Scientist: The target is a DUF2799 domain-containing protein from Dickeya, possibly just one domain of it: MTKVMVLTALILSLTGCQTAPDITCNNDGNRFWYEAGYNDATSGAIVKDNETLSEWSGRPEIDRHAYLAGYRAGQMELCHTDTLANWGSSGKPFPSGCDSVQDTEKLRKIWQSAIDQTHISAKS

The starting nanobody, numbered sequentially along its chain, is: QVQLQESGGGLVQAGGSLRLSCAASGSTSRIFVMGWYRQAPGKEREFVAGIFSLGYTNYADSVKGRFTISRDNDTVYLQMNSLKPEDTAVYYCAAAKRMVRISGLDYDYWGQGTQVTVSS

Folding the sequences together gives this model.
Amino acid sequence: MTKVMVLTALILSLTGCQTAPDITCNNDGNRFWYEAGYNDATSGAIVKDNETLSEWSGRPEIDRHAYLAGYRAGQMELCHTDTLANWGSSGKPFPSGCDSVQDTEKLRKIWQSAIDQTHISAKS
Amino acid sequence: QVQLQESGGGLVQAGGSLRLSCAASGSTSRIFVMGWYRQAPGKEREFVAGIFSLGYTNYADSVKGRFTISRDNDTVYLQMNSLKPEDTAVYYCAAAKRMVRISGLDYDYWGQGTQVTVSS
């Protein structure tokens, strides 16, 4: 019994989740999916479905809630006038995550103006 | 912009070991995934191992149990044990700031490569 409990605890610490029946599980898996979502959004990538997330990470289970929470946080950071002006000045396509925010039309105009200005400057 | 520099390649006898390092420099904040690839003469570049920011790893079947990928901040390592002549290749480091297929070729940044030669 004691040796089995020690092995079980070691296995659980490798997975990072220590609490059973818990509405929140703070482990590396939760943080991983949050970070995946945040990095997708701030990189301009479209939100991914569960099949794609599983295939691309090589992990059979994903935390959809954590991924979407991270994605939303990345949207809040990227989808602003200043950040999208810089984005457009760098020649990057309009970020997919900014298509779904409330101010998307205003932001697209800011981005378009910045991208157009780089062409005008190059011609001068 | 991220620059990747591999080191630690060389000539080694079959059954031997090597440890490759890849240092990232430049705008390295938020590198999400790093990986090792290899390309033998006349072959396509192939996945060897990958590691996500929180230490989750994947390996090609041909290297499982022999190679170990690890990461310390912006440096990724590949410990290669029980080397075989078939492991002879140029080894490339790759990195991305976003979710990419860990075994795919969609990484944003690539190193110049380091030669590994395993003699029988």
């Amino acid at each position: 019994m004691t040796k089995v409990m020690v092995l079980t605890a070691l296995i659980l610490s490798l997975t990072g989740c220590q609490t059973a029946p818990d509405i929140t599980c703070n482990n590396d898996g939760n943080r991983f999916w949050y970070e995946a979502g945040y990095n997708d959004a701030t990189s301009g990538a479209i939100v991914k479905d569960n099949e794609t997330l599983s295939e691309w990470s090589g992990r059979p289970e994903i935390d959809r809630h954590a991924y979407l929470a991270g994605y939303r946080a990345g949207q809040m950071e990227l989808c602003h006038t200043d950040t999208l002006a810089n984005w457009g000045s760098s020649g990057k396509p309009f970020p997919s995550g900014c298509d779904s925010v409330q101010d998307t039309e205003k932001l697209r105009k800011i981005w378009q103006s910045a991208i157009d200005q780089t062409h005008i400057s190059a011609k001068s | 912009q991220v620059q990747l520099q591999e080191s630690g390649g060389g000539l080694v006898q079959a059954g031997g070991s090597l440890r490759l390092s890849c240092a990232a420099s430049g705008s390295t904040s938020r590198i999400f995934v790093m990986g090792w690839y290899r390309q033998a003469p006349g072959k396509e570049r192939e996945f060897v191992a990958g590691i996500f920011s929180l230490g989750y790893t994947n390996y090609a079947d041909s290297v499982k149990g022999r190679f170990t990928i690890s990461r310390d901040n912006d440096t990724v390592y590949l410990q290669m044990n029980s080397l075989k002549p078939e492991d002879t290749a140029v080894y490339y480091c790759a990195a991305a700031k976003r979710m990419v297929r860990i075994s795919g070729l969609d990484y944003d940044y690539w190193g110049q490569g380091t030669q590994v030669t395993v003699s029988s």

The structures and every effect on binding are computed, not measured, and reflect how a prediction model rates the interface.

The first trial is Leu54→Phe in the binder's CDR2, where leucine rests against target Asp28, Arg31 and Phe32. What happens?

Colleague: Computed binding goes down sharply, and the model cannot place the binder reliably. The rigid ring may be awkward among its present neighbors. We keep the starting design.

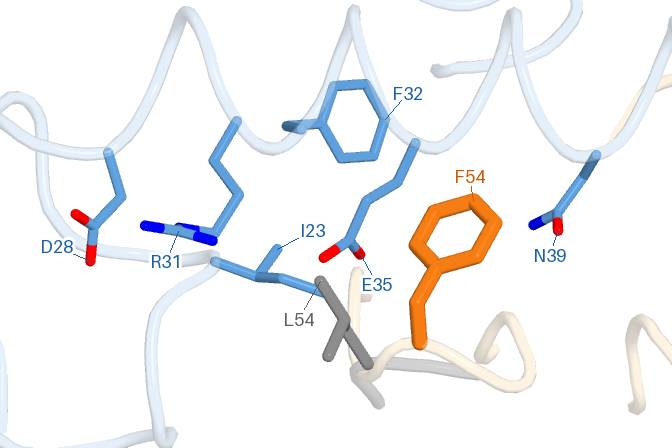
Binder Leu54→Phe near target Asp28, Arg31 and Phe32, with the old side chain gray, the new one orange and target residues blue. Dashes in these pictures mark polar contacts in a single prediction; the text goes by what most predictions agree on, which may be fewer bonds.

Scientist: What about Phe52→Val + Arg101→Ser? In CDR2, Phe52 lies against target Phe32 and Ser57, while Arg101 in CDR3 leans on target Trp56.

Colleague: That pair is far inferior by the score, with no dependable pose. Both substitutions shrink a side chain that touches an aromatic ring, so lost packing at either site could be responsible.

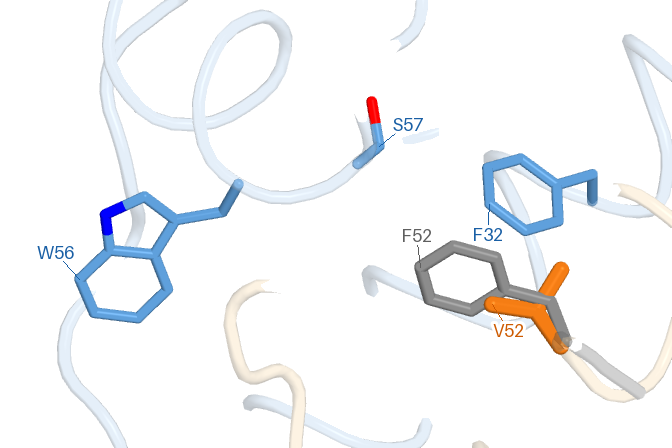
Binder Phe52→Val, overlaid on the earlier pose, with target Phe32, Trp56 and Ser57.

Scientist: And Ser53→Lys + Arg101→Lys? The CDR2 serine hydrogen-bonds to target Glu35, and the arginine again starts against target Trp56.

Colleague: Computed binding goes down, and the pose is uncertain. Lysine may be too long for the serine's place, or it may cover tryptophan less well than arginine's flat tip does.

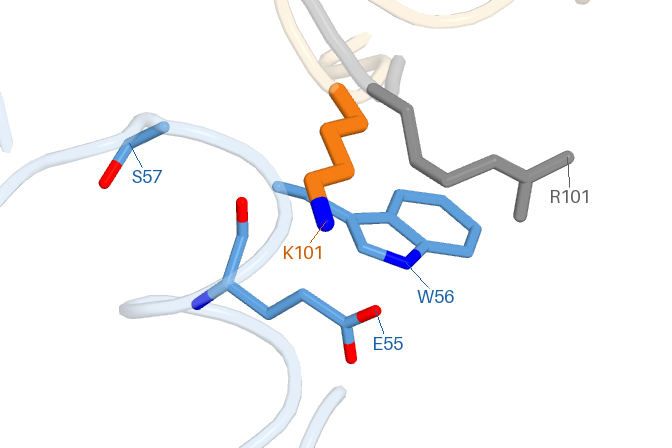
Binder Arg101→Lys, overlaid on the earlier pose, with target Glu55, Trp56 and Ser57.

Scientist: Take Phe52→Trp + Leu54→Phe. Both original residues touch target Phe32, with Phe52 also meeting target Ser57, and Leu54 meeting target Asp28 and Arg31.

Colleague: By the score it is far superior, and it becomes the best design so far. Both new rings keep those partners, and Trp52 adds a hydrogen bond to the backbone of target Ser57. Binder Ser53 loses its bond to target Glu35, and binder Tyr56 its bond to the target Asp28 backbone. Since Phe54 alone fared badly, tryptophan makes the difference here, perhaps by combining a broad ring with a hydrogen-bond donor.

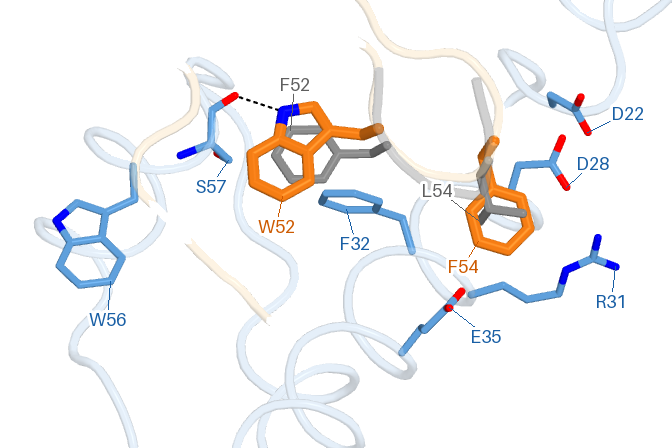
Binder Phe52→Trp + Leu54→Phe with target Asp28, Arg31, Phe32 and Ser57.

Scientist: Binder Ser53 now only grazes target Phe32 and Glu35. What does Ser53→Asn do?

Colleague: Computed binding holds about level, so serine stays. Asparagine does hydrogen-bond to target Glu35, but that may gain little if it merely replaces bonds to water.

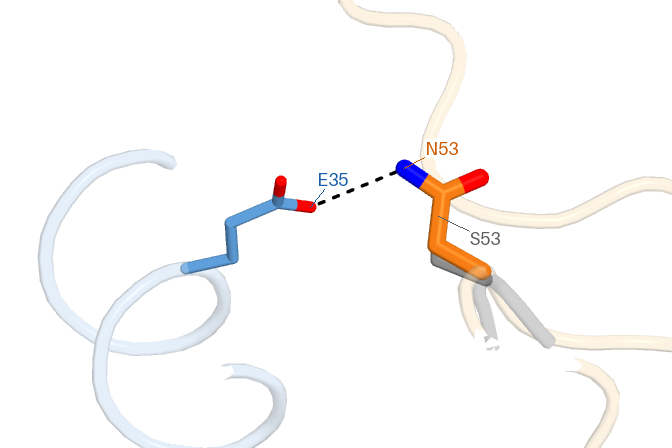
Binder Ser53→Asn beside target Glu35.

Scientist: How about Trp52→Tyr? The tryptophan lies against target Phe32 and Ser57 and bonds to that serine's backbone.

Colleague: There is a large drop in computed binding, and no trustworthy pose. Tyrosine has a smaller ring and holds its donor elsewhere. Phenylalanine was tolerated in the starting design, so the hydroxyl itself may fit poorly.

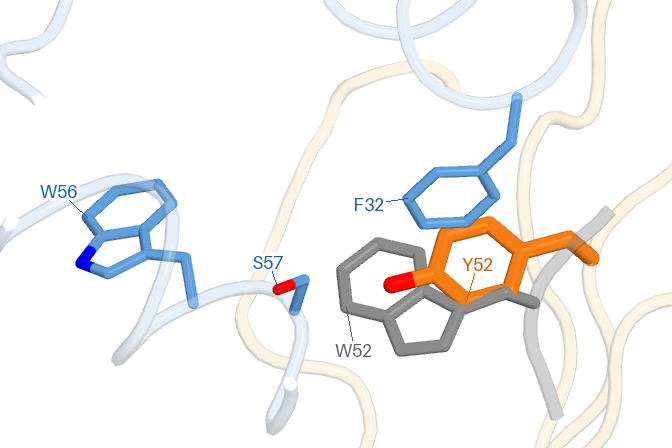
Binder Trp52→Tyr with target Phe32, Trp56 and Ser57.

Scientist: Next is Phe54→Asp + Tyr56→Arg, both in CDR2. Phe54 touches target Asp28, Arg31 and Phe32, and Tyr56 touches target Phe32 and Arg59.

Colleague: Computed binding goes up, making this the best design so far. Asp54 still touches target Phe32 and forms a salt bridge with target Arg59. Binder Arg56 lies against that same arginine, despite their like charges. Elsewhere, binder Ser53 regains its bond to target Glu35, Lys97 makes a backbone hydrogen bond with target Ser43, and Met99 reaches target Phe32, while Trp52 loses its bond to target Ser57. The salt bridge is a plausible reason for the gain, but neither substitution is tested alone.

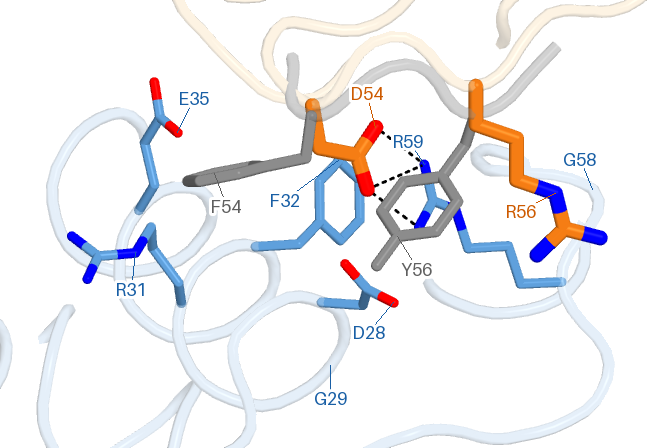
Binder Phe54→Asp + Tyr56→Arg with target Asp28, Arg31, Phe32 and Arg59.

Scientist: Then consider Arg30→Gly + Asp54→Ser. Arg30 in CDR1 rests on target Tyr38, and Asp54 meets target Phe32 and pairs with target Arg59.

Colleague: The variant is far inferior by the score and has no settled pose. Glycine removes the side chain facing the tyrosine, while serine removes a charge that may offset the two neighboring arginines. Either loss could matter.

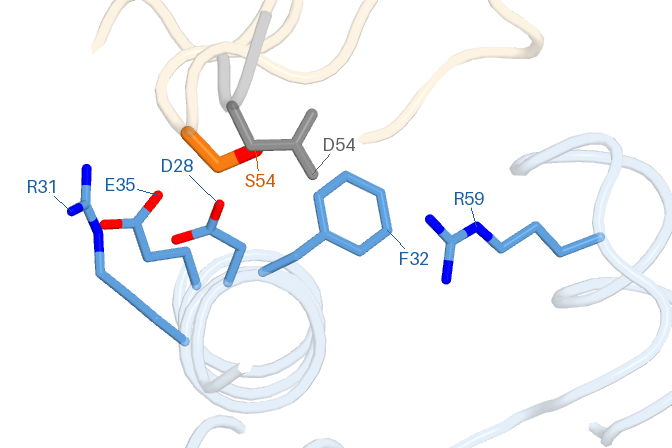
Binder Asp54→Ser with target Asp28, Phe32 and Arg59.

Scientist: What of Phe32→Tyr + Ile102→Val? The binder's own Phe32, in CDR1, sits against target Phe32, Glu35 and Ala36. Ile102 in CDR3 bonds to target Trp56, backbone to backbone.

Colleague: Computed binding falls steeply, leaving the placement unclear. Valine can make the same backbone bond, so I suspect the added hydroxyl against the target helix, though the pair cannot prove that.

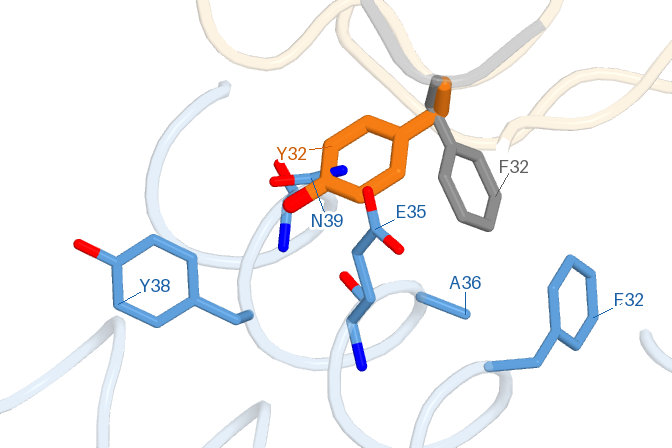
Binder Phe32→Tyr, overlaid on the earlier pose, with target Phe32, Glu35 and Ala36.

Scientist: And Phe32→Ile + Val100→Tyr? Binder Phe32 has those same three partners, while Val100 in CDR3 hardly reaches target Trp56.

Colleague: Again it is far inferior by the score, without a convincing pose. Branched isoleucine may not reproduce the flat ring's fit, or tyrosine may crowd the CDR3 loop.

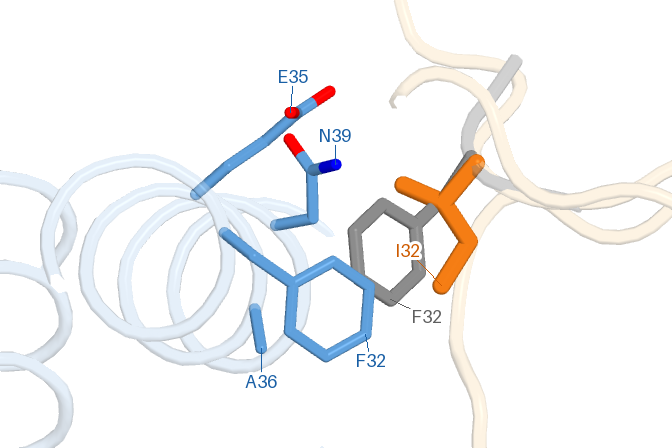
Binder Phe32→Ile, overlaid on the earlier pose, with target Phe32, Glu35 and Ala36.

Scientist: How does Trp52→Tyr + Arg101→Ile fare? Trp52 touches target Phe32 and Ser57. Arg101 lies on target Trp56 and now has a salt bridge to target Glu55.

Colleague: Computed binding goes a long way down, and no reliable pose emerges. Isoleucine cannot make the salt bridge, but Tyr52 already did badly alone, so we learn little about binder position 101.

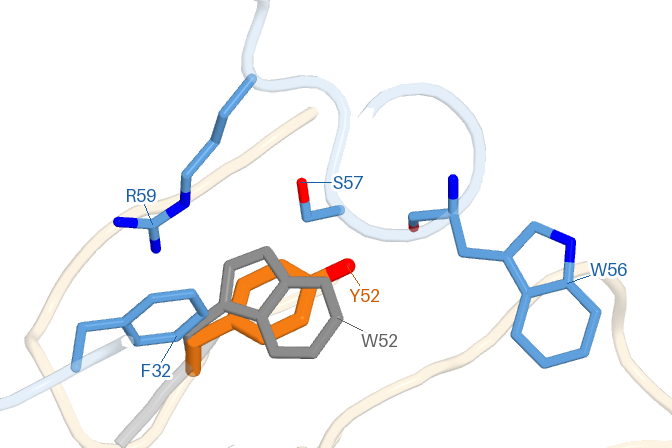
Binder Trp52→Tyr, overlaid on the earlier pose, with target Phe32, Trp56 and Ser57.

Scientist: What about Met99→Phe in CDR3? Methionine touches target Phe32, Trp33, Lys48, Leu53, Trp56 and Ser57, and its backbone hydrogen-bonds to target Asp40.

Colleague: This is superior by the score and becomes the best design so far. Phe99 keeps target Lys48, Leu53, Trp56 and Ser57 and now lies against Ala36 and Asp40, giving up the backbone bond and the contacts with Phe32 and Trp33. Binder Arg30 gains a hydrogen bond to target Asn39, the backbone bond of binder Lys97 moves from target Ser43 to Asn39, and binder Trp52 recovers its bond to target Ser57. A rigid ring probably fills this partly hydrophobic pocket better than a flexible chain.

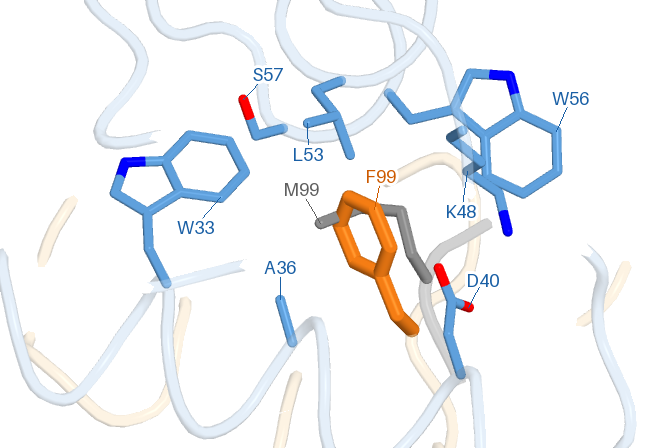
Binder Met99→Phe with target Ala36, Asp40, Lys48, Leu53, Trp56 and Ser57.

Scientist: Now Asp54→Pro + Val100→Ile. Asp54 touches target Phe32 and pairs with target Arg59, and Val100 only brushes target Trp56.

Colleague: Computed binding drops heavily, with no clear pose. Proline removes the salt bridge and constrains the CDR2 backbone, which makes it the likelier cause, although isoleucine may contribute.

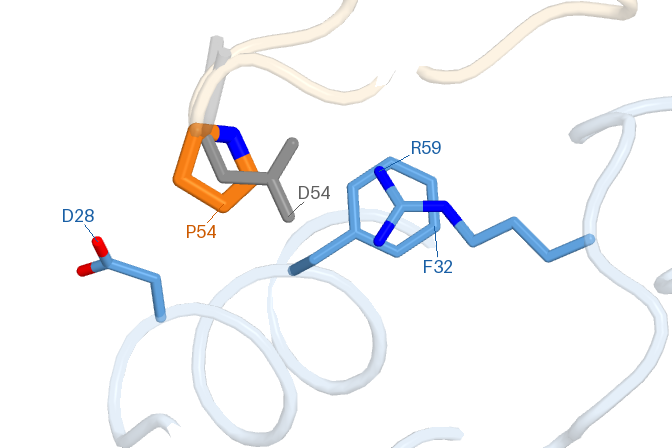
Binder Asp54→Pro, overlaid on the earlier pose, with target Asp28, Phe32 and Arg59.

Scientist: What happens with Arg30→Lys + Phe32→Glu? Arg30 meets target Tyr38 and bonds to target Asn39, while binder Phe32 covers target Phe32, Glu35 and Ala36.

Colleague: The score puts it far below the best design so far, and its placement is unreliable. Glutamate would bring a negative charge into a largely nonpolar contact beside target Glu35. Lysine may also miss the arginine's contacts.

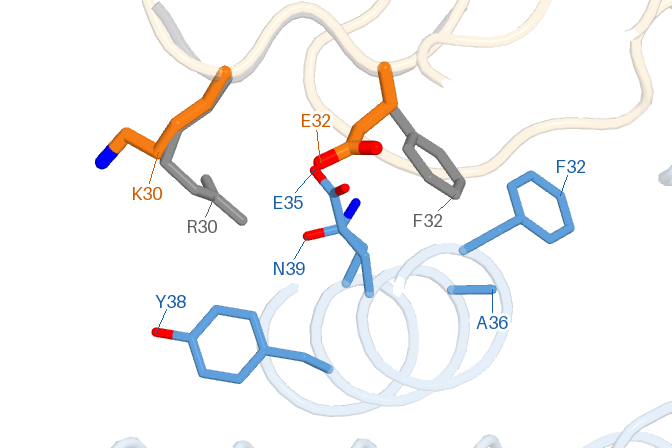
Binder Arg30→Lys + Phe32→Glu, overlaid on the earlier pose, with target Phe32, Glu35, Tyr38 and Asn39.

Scientist: And Phe32→Leu + Arg98→Met? Binder Phe32 starts against the same patch of helix, and Arg98 in CDR3 rests on target Ser43.

Colleague: Computed binding goes down a great deal, and the model finds no firm pose. Leucine is nonpolar too, so ring shape may matter, but the loss of Arg98 is an alternative explanation.

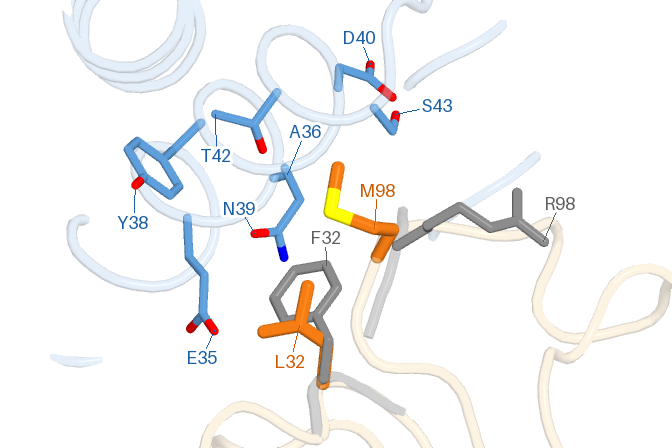
Binder Phe32→Leu + Arg98→Met, overlaid on the earlier pose, with target Glu35, Ala36 and Ser43.

Scientist: What does Phe99→Leu do? The ring contacts target Ala36, Asp40, Lys48, Leu53, Trp56 and Ser57.

Colleague: It is inferior by the score. Leucine retains target Lys48, Trp56 and Ser57 but loses the others. Binder Arg98 also leaves target Ser43, and binder Arg101 loses its salt bridge to target Glu55. Leucine seems to underfill the pocket, perhaps letting the loop shift.

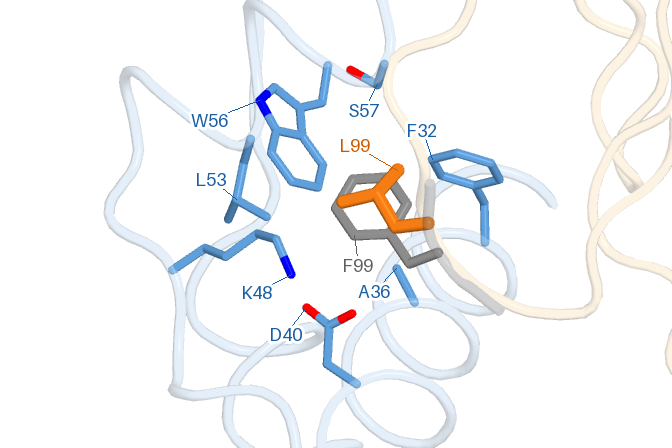
Binder Phe99→Leu with target Ala36, Asp40, Lys48, Leu53, Trp56 and Ser57.

Scientist: How about Phe32→Arg, replacing the binder ring that lies on target Phe32, Glu35 and Ala36?

Colleague: Computed binding plunges, and the pose is in doubt. Although arginine could in principle pair with target Glu35, this single substitution suggests the site needs the nonpolar ring more.

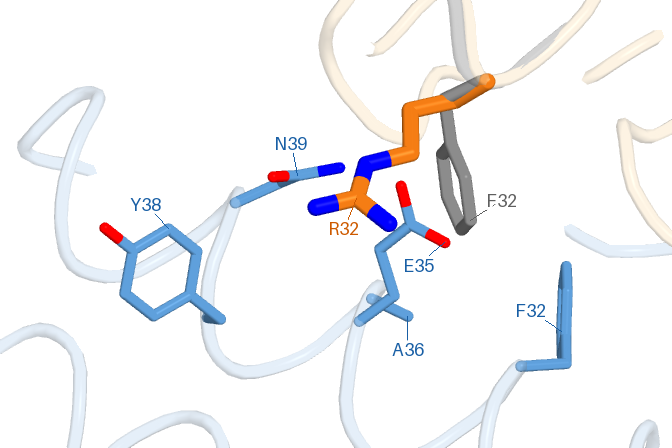
Binder Phe32→Arg, overlaid on the earlier pose, with target Phe32, Glu35 and Ala36.

Scientist: And Lys97→Gln + Phe99→Tyr in CDR3? Lys97 has a backbone hydrogen bond with target Asn39, and Phe99 occupies the pocket lined by target Ala36, Asp40, Leu53 and Trp56.

Colleague: That is far inferior by the score, with no credible pose. The pocket may not accept a hydroxyl, or losing lysine's charge may matter. The two cannot be separated here.

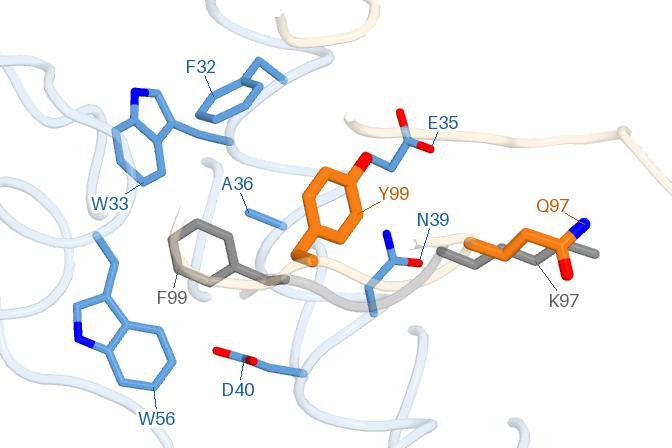
Binder Lys97→Gln + Phe99→Tyr, overlaid on the earlier pose, with target Ala36, Asn39, Asp40 and Trp56.

Scientist: Which design comes out best overall?

Colleague: The one carrying Phe52→Trp + Leu54→Asp + Tyr56→Arg + Met99→Phe. It is far superior to the start by the score, and its interface is predicted with confidence. Its sequence is: QVQLQESGGGLVQAGGSLRLSCAASGSTSRIFVMGWYRQAPGKEREFVAGIWSDGRTNYADSVKGRFTISRDNDTVYLQMNSLKPEDTAVYYCAAAKRFVRISGLDYDYWGQGTQVTVSS

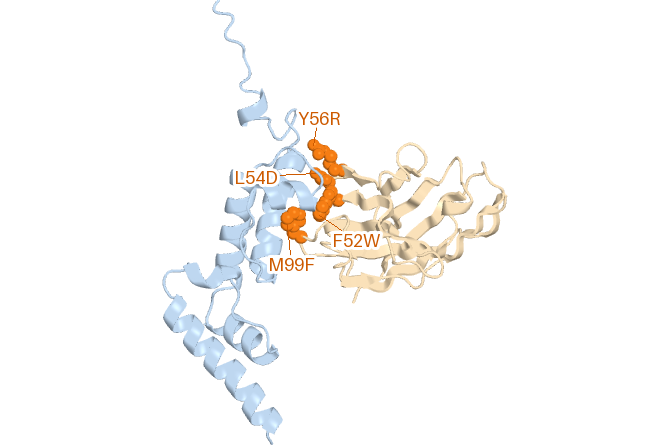
The final complex, with the target pale blue, the binder pale orange and side chains that differ from the start shown as orange spheres.

Scientist: So what does this target want from a binder?

Colleague: The predictions favor three aromatic side chains against a mostly helical surface. Binder Phe32 covers target Phe32, Glu35 and Ala36, binder Trp52 meets target Phe32 and Ser57, and binder Phe99 fills the pocket by target Leu53 and Trp56.

Around these, the favored design pairs binder Asp54 with target Arg59, accepts Arg56 alongside, and pairs binder Arg101 with target Glu55. Binder Arg30 meets target Tyr38 and Asn39, and binder Arg98 meets target Ser43, while binder Lys97 and Ile102 supply backbone hydrogen bonds. These residues change only in combinations, so their individual worth is less certain.

On the binder, the predictions argue most directly against arginine at 32, tyrosine at 52 and leucine at 99, and every variant that replaces Phe32 does much worse. They also caution against counting on an extra hydrogen bond, as with Asn53, or judging a substitution apart from its neighbors, as with Phe54.